Designing a minibinder against a DUF4145 protein from Lacipirellula parvula

This site asks a binder to cover a greasy, partly aromatic patch between helices while accommodating the charged side chains around its rim. The target is a DUF4145 domain-containing protein from Lacipirellula parvula, and the binder is a small helical protein. Every structure and binding outcome here is predicted by computer, and none is measured.

Target sequence: MVGICADMAQRRSLRREAYQLLDRARSSLAQQAFIECGCCLREAVRIYLHDECTHHGCLPKEKPGIYRTPPRVLAKRLTKKGVLGPKLGQWIGEIIEMSNKAAHLSFVPPRELEAGIVMTKFFLDGTHLIPTKTGGQA

Starting binder: MKSFLKKAILILDRLADVKKISDKLTFKNVSKILIKVAEKLYDNEEEFLKFIQEELDKEFGINIDIEVIEKIYKEI

Predicted structure:
Amino acid sequence: MVGICADMAQRRSLRREAYQLLDRARSSLAQQAFIECGCCLREAVRIYLHDECTHHGCLPKEKPGIYRTPPRVLAKRLTKKGVLGPKLGQWIGEIIEMSNKAAHLSFVPPRELEAGIVMTKFFLDGTHLIPTKTGGQA
Amino acid sequence: MKSFLKKAILILDRLADVKKISDKLTFKNVSKILIKVAEKLYDNEEEFLKFIQEELDKEFGINIDIEVIEKIYKEI
């Protein structure tokens, strides 16, 4: 059964790995290692999306082995579930595309990579999941 | 002096539903504002919200009343 992961230790480990990848992406960017930056950012985003899909019970069934669900599919599942609002879902999809371009030798402006790192940290911090007071009272 | 980066992301997310500006708030465009916010610390909320208003106008020609931005800020 593709699991909902209830193991808090595994979740903490995944988040730690994702934060470490963001730190490496930031260091790589500072050294103008744009391919490495793109690879690290892409993997950090993937870990975030996989962890959230697991937590919210919307991880697609994955065959045993090495194949992993594409990050865009995970982002779509979270958007359908209401975990990501439509605009946040759009932006994370664009970060996925941007990081993939950088990882495959396409030019990406360094400031866009920087913004992608910043926004991915925002997602990992869970800020988008914190309820507002009064719940949208008009 | 404070960082308002997380608030900026939330404000821009909410502004996408206000008026017909959602198509202008692509990640590429939003990046221009977010990087400037990340580079600054602000004395207070008023200074930060005014900066957001000014950047939307300067970068995209989007004129949003400060009261709209303030209302969004109070909600997040």

The binder has 76 residues, so any higher residue number belongs to the target. At the start, binder helix 1 lies along target L88, W91, V118, M119 and F122, a loop passes K87, and helix 2 reaches from W91 to R111. Each mutant is made from, and compared with, the best design so far, called the incumbent.

1. L5→F is predicted to be severely damaging. In helix 1, L5 rests against target V118. Phenylalanine also reaches F122, but the K6 salt bridge to D125 disappears, as do the contacts of L10 with F122 and D13 with W91. The larger ring probably shifts the helix at its neighbors' expense.

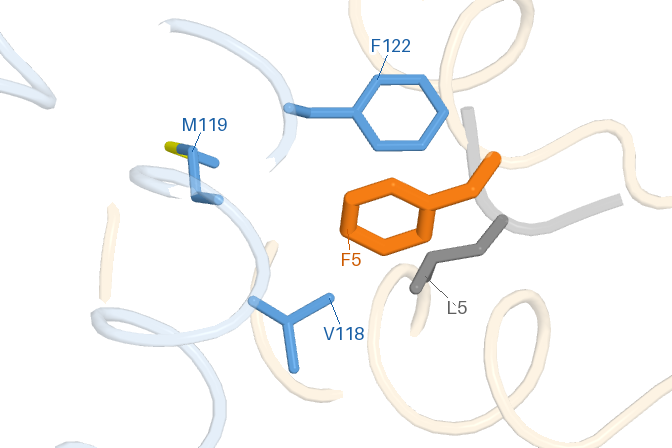
L5→F beside target V118, M119 and F122, with the old side chain gray, the new one orange and target residues blue. Here and below, any dashes link polar atoms that lie close in one sampled model; the discussion ignores those that don't recur across predictions.

2. E39→D is predicted to be tolerated, with no real change, and is not kept. The shorter acid in helix 2 gives up a salt bridge to target R111 and sits near the like-charged E114. That exchange looks unfavorable, so this rim salt bridge seems to contribute little.

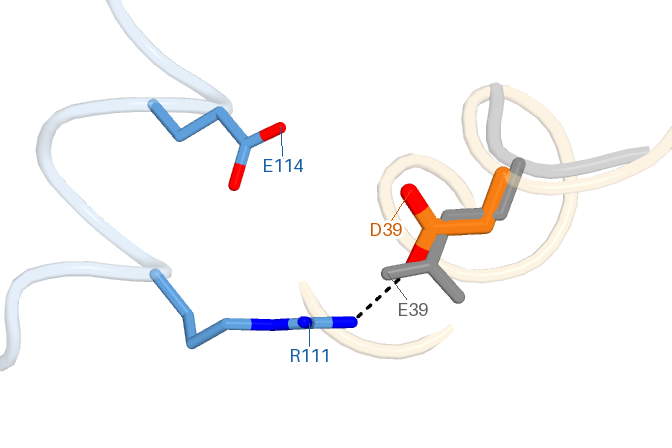
E39→D with target R111 and E114.

3. T26→Y brings a large predicted loss. The loop threonine only grazes target W91 and E94, yet with tyrosine the binder can no longer be placed reliably. A bulky ring may not fit here, though no dependable contacts remain to confirm this.

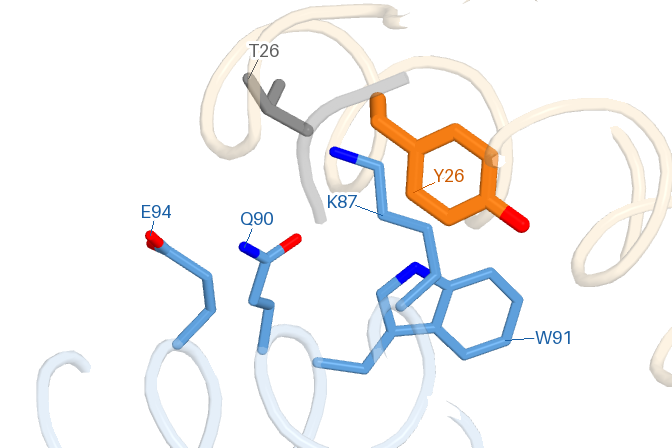
T26→Y with target K87, Q90, W91 and E94.

4. L25→V with E75→Q is predicted to be damaging. Loop residue 25 keeps its backbone hydrogen bond to target W91, adds one to K87 and now leans on W91, while S22 loses its side-chain bond to K87. Position 75, in helix 4, stays off the interface. Branched valine may reshape the loop, but the two mutations cannot be separated.

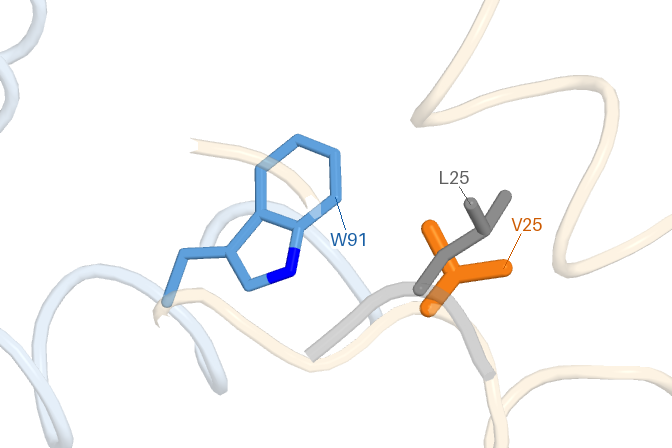
L25→V with target W91.

5. For F27→I, the predicted loss is large. At the start of helix 2, F27 nestles among target W91, E94, I95, M98, A115, G116 and M119, and its backbone hydrogen-bonds to E94. Isoleucine leaves the binding position uncertain. Being hydrophobic is apparently not enough, and the pocket probably needs the ring's size and flatness.

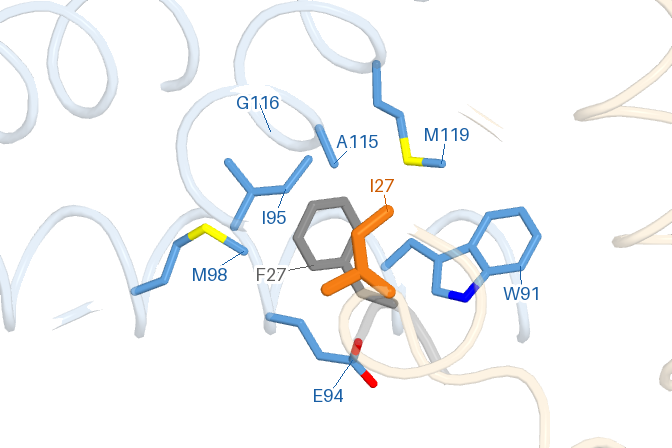
F27→I with target W91, E94, I95, M98, A115, G116 and M119.

6. L25→E is predicted to be highly damaging. Leucine bonds to target W91 through its backbone, which glutamate could also do, yet no convincing complex emerges. The leucine side chain may support the loop's shape in a way that a charged one cannot.

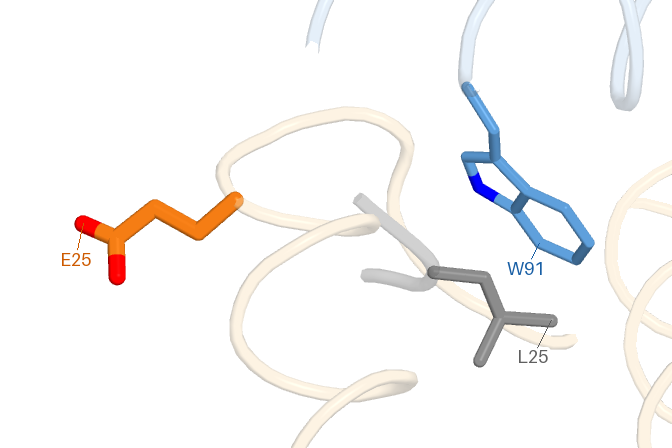
L25→E, laid onto the earlier design's pose, with target W91.

7. K6→Q with L10→F, both in helix 1, gives a large predicted loss. K6 lies against target F122, D125 and T127 and forms a salt bridge to D125, whereas glutamine offers only a hydrogen bond to D125. F10 loses the leucine's contact with F122, and binder K2 newly touches T127. Weaker coverage of F122 is a plausible cause, but this pair alone cannot assign the blame.

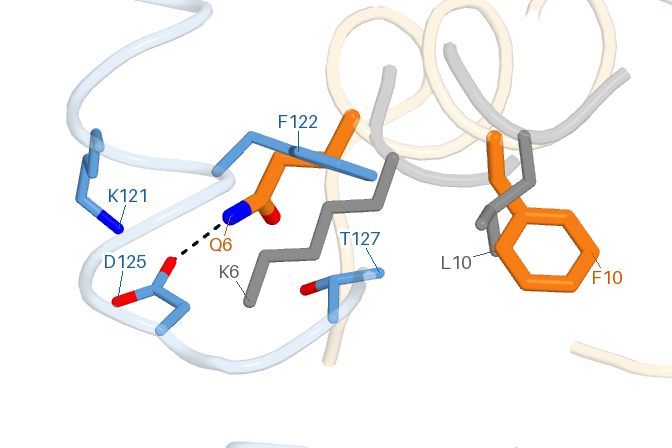
K6→Q and L10→F with target K121, F122, D125 and T127.

8. I9→F is predicted to do heavy damage. The new ring in helix 1 keeps target M119 and F122 and adds W91 and T127. However, L5 leaves V118, L10 trades F122 for T127, and S22 loses its side-chain bond to K87. As at position 5, extra bulk seems to disturb the surrounding fit.

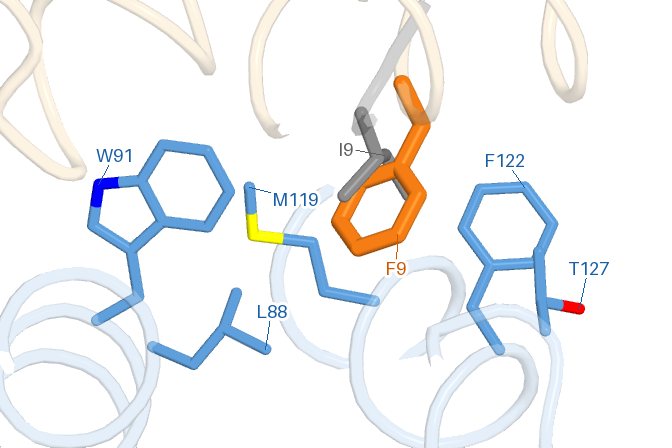
I9→F with target L88, W91, M119, F122 and T127.

9. D13→S with V30→I is predicted to be advantageous, and this mutant becomes the incumbent. The partners are unchanged: position 13 in helix 1 meets target L88 and W91, and position 30 in helix 2 meets W91. Serine may avoid the cost of burying a charge against nonpolar residues, and isoleucine may cover the tryptophan better. Either or both could be responsible.

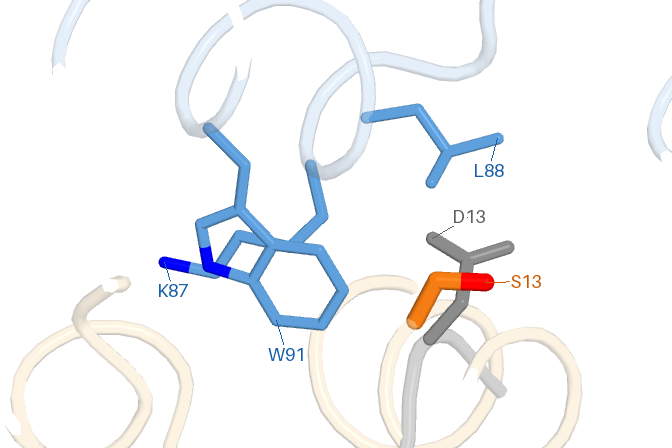
D13→S with target K87, L88 and W91.

10. K6→Q alone yields a predicted gain and is carried forward. Glutamine gives up the salt bridge to target D125 but stays against F122 and T127 and hydrogen-bonds to T127, which K2 now touches too. A neutral amide seems to suit this edge. Suspicion for mutant 7 therefore shifts toward L10→F, although the backgrounds differ.

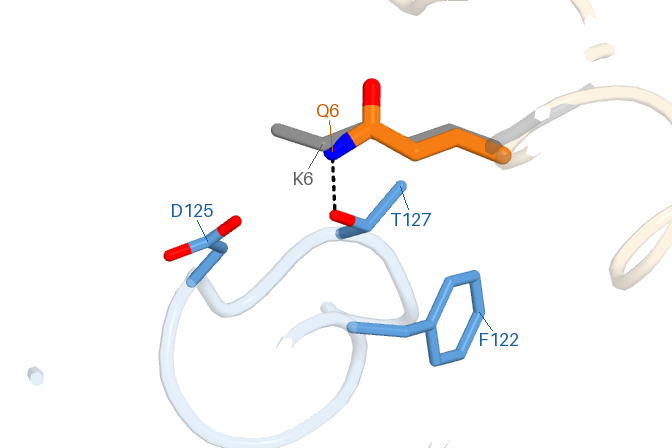
K6→Q with target F122, D125 and T127.

11. S22→M leads to a predicted loss. This loop serine hydrogen-bonds to target K87 through both backbone and side chain. Methionine keeps the backbone bond but replaces the other with nonpolar contact, and the distant salt bridge from E39 to R111 also goes. The small hydroxyl probably helps position the loop.

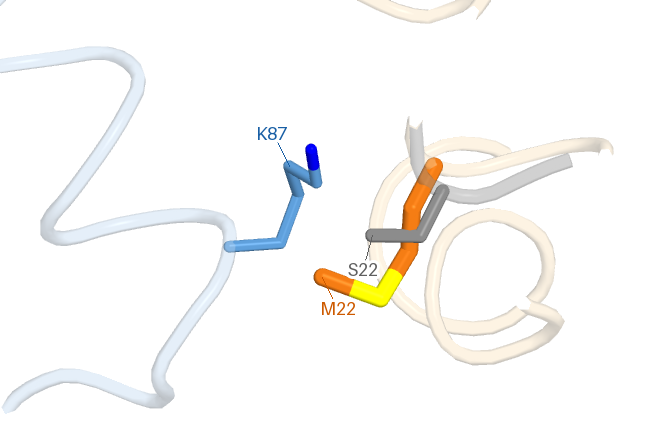
S22→M with target K87.

12. L25→H is predicted to be strongly damaging. In the incumbent, the backbone of L25 bonds to target K87 and W91. Histidine keeps only the K87 bond, and S22 loses its side-chain bond there, while Q6 gains one to D125. Again, the side chain at 25 appears to govern how the loop presents its backbone.

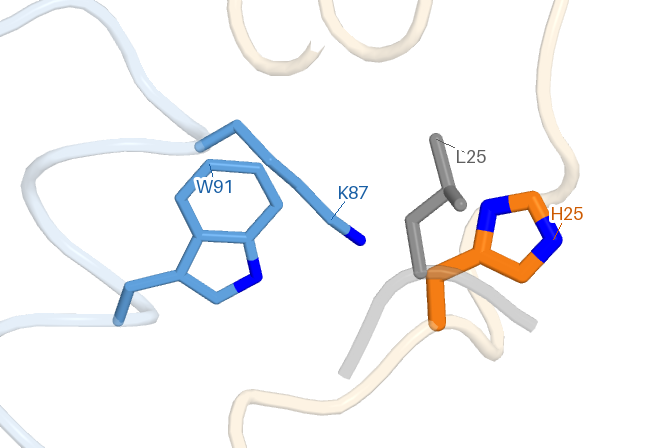
L25→H with target K87 and W91.

13. Combining Q6→Y, S22→D, L25→K and F27→I produces a large predicted loss. These positions had engaged target F122 and T127, K87, W91 and the pocket around I95, and the mutant has no reliable placement. F27→I had this effect by itself, so little can be learned about the other three.

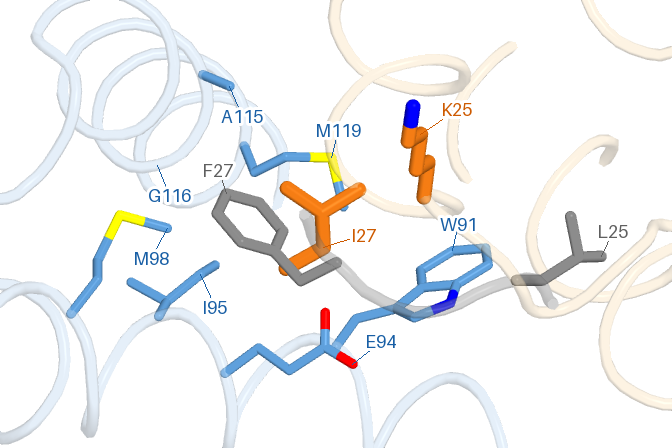
F27→I and L25→K with target W91, E94, I95, M98, A115, G116 and M119.

14. With Q6→L, the predicted damage is severe. Leucine still touches target F122 but loses the contact and hydrogen bond with T127. K2 also leaves T127, and both I35 and E39 let go of R111. A polar tip at position 6 may help set the whole binder's orientation.

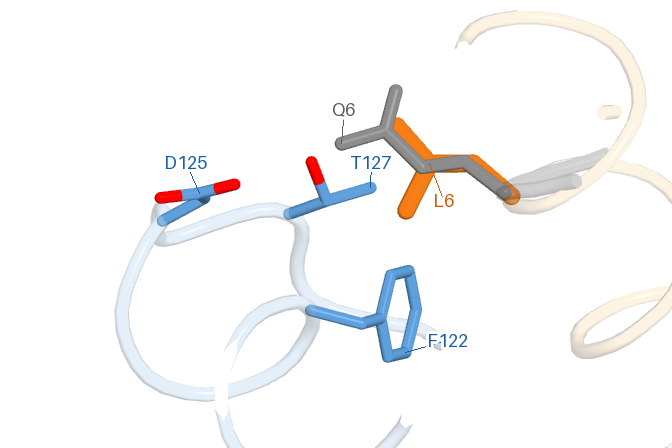
Q6→L with target F122, D125 and T127.

15. T26→I with F27→N is predicted to be very damaging. T26 had only brushed target Q90, W91 and E94, while F27 filled the pocket, and now no trustworthy complex forms. A small polar amide replacing the ring is the likelier cause, though the isoleucine may contribute.

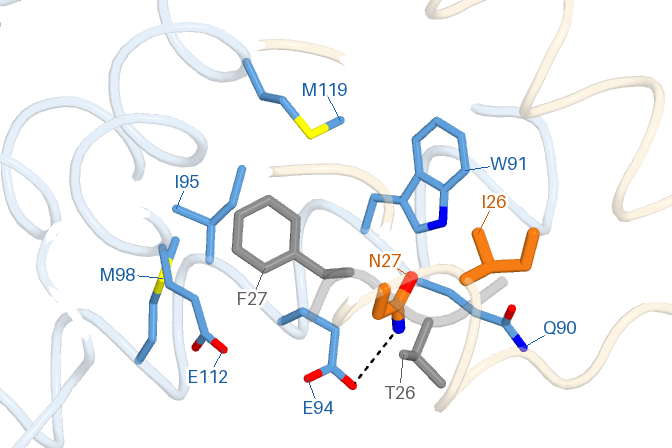
F27→N and T26→I with target Q90, W91, E94, I95, M98, E112 and M119.

16. A8→F, V18→T, T26→S and F60→L together give a predicted gain, and all four enter the incumbent. Positions 8 and 18 in helix 1 and 60 in helix 3 make no lasting target contact, and S26 only skims target K87, W91 and E94. Elsewhere, Q6 bonds to D125, L10 reaches H128 and D17 meets P86. The binder may settle differently, but no single mutation can take the credit.

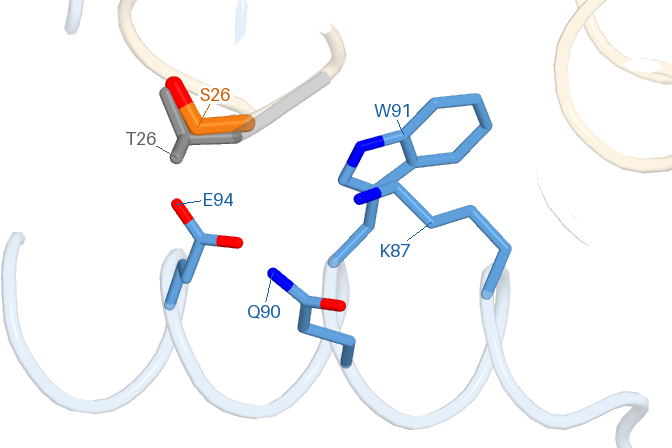
T26→S with target K87, Q90, W91 and E94.

17. The set I9→T, L10→M, K28→R and L34→E is predicted to be damaging. T9 trades target M119 for W91, and M10 keeps F122 but loses H128. In helix 2, R28 gains a salt bridge to E112 but approaches the positive K101, while E34 keeps A115 and V118 and loses M119. Polar groups at 9 and 34 plausibly suit this greasy surface poorly, although neither is tested alone.

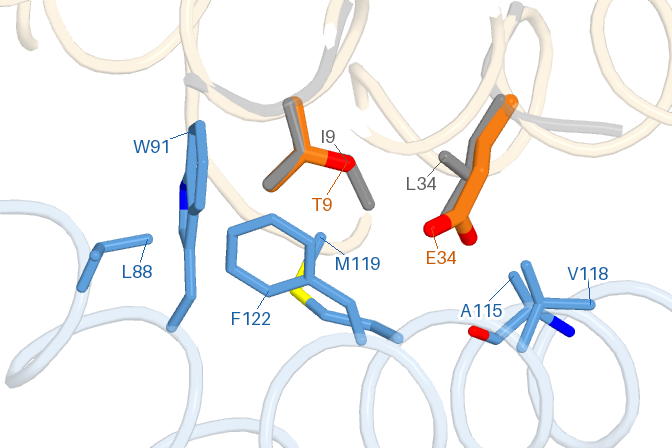
I9→T and L34→E with target L88, W91, A115, V118, M119 and F122.

18. D17→Y with I30→L is predicted to be tolerated, making no real difference, and the incumbent stands. In helix 1, Y17 keeps target P86 but loses the aspartate's hydrogen bond to the K87 backbone. L30 keeps W91 and adds M119, which F27 relinquishes. K28 swaps its nonpolar contact with E112 for a salt bridge, and I35 leaves A115. The gains and losses may cancel.

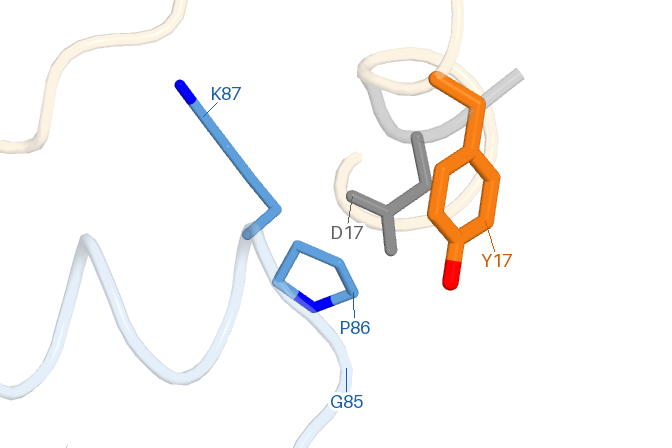
D17→Y with target G85, P86 and K87.

19. I35→L is predicted to be neutral and is not adopted. Both side chains lie against target R111, E114 and A115 from helix 2, so this spot seems indifferent to where the chain branches.

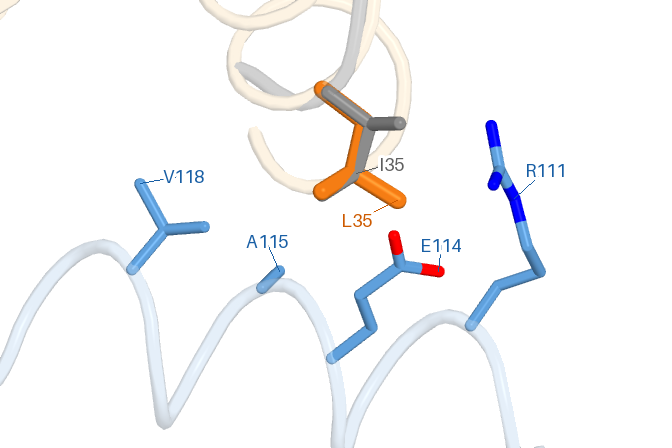
I35→L with target R111, E114, A115 and V118.

The best design overall is mutant 16, which carries K6→Q, A8→F, D13→S, V18→T, T26→S, V30→I and F60→L. Its interface is modelled with confidence, and its predicted gain over the start is large.

Final binder: MKSFLQKFILILSRLADTKKISDKLSFKNISKILIKVAEKLYDNEEEFLKFIQEELDKELGINIDIEVIEKIYKEI

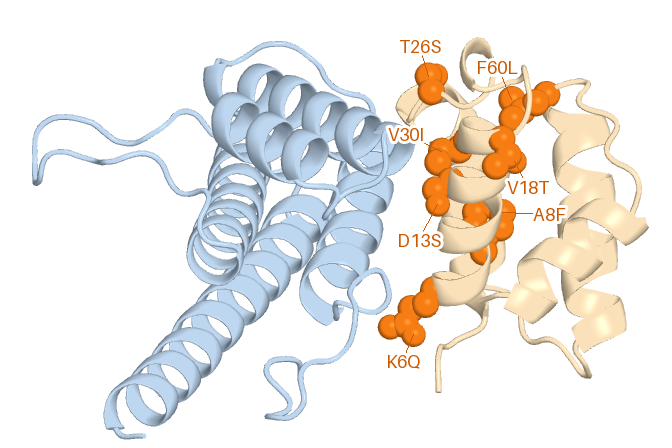
The final complex, with the target pale blue, the binder pale orange and side chains that differ from the start as orange spheres.

The predictions favor a binder built around an aromatic F27 in the pocket lined by target W91, I95, M98 and M119. Around it, they favor aliphatic side chains: L5, I9, L10 and L34 over target V118, M119 and F122, and isoleucine or leucine at 30 and 35. Polar contacts belong at the edges, with Q6 near target D125 and T127 and S22 at K87. The loop does best with leucine at 25 and a small residue at 26, and a small neutral residue at 13 appears compatible with L88 and W91.

The changes to avoid are replacing F27 or L25, putting aromatic rings at 5, 9, 26 and probably 10, and making 6 or 22 nonpolar. Polar residues at 9 and 34 are also suspect. The rim salt bridges to target D125 and R111 appear dispensable, and added contacts are not predicted to help when they displace the neighboring ones.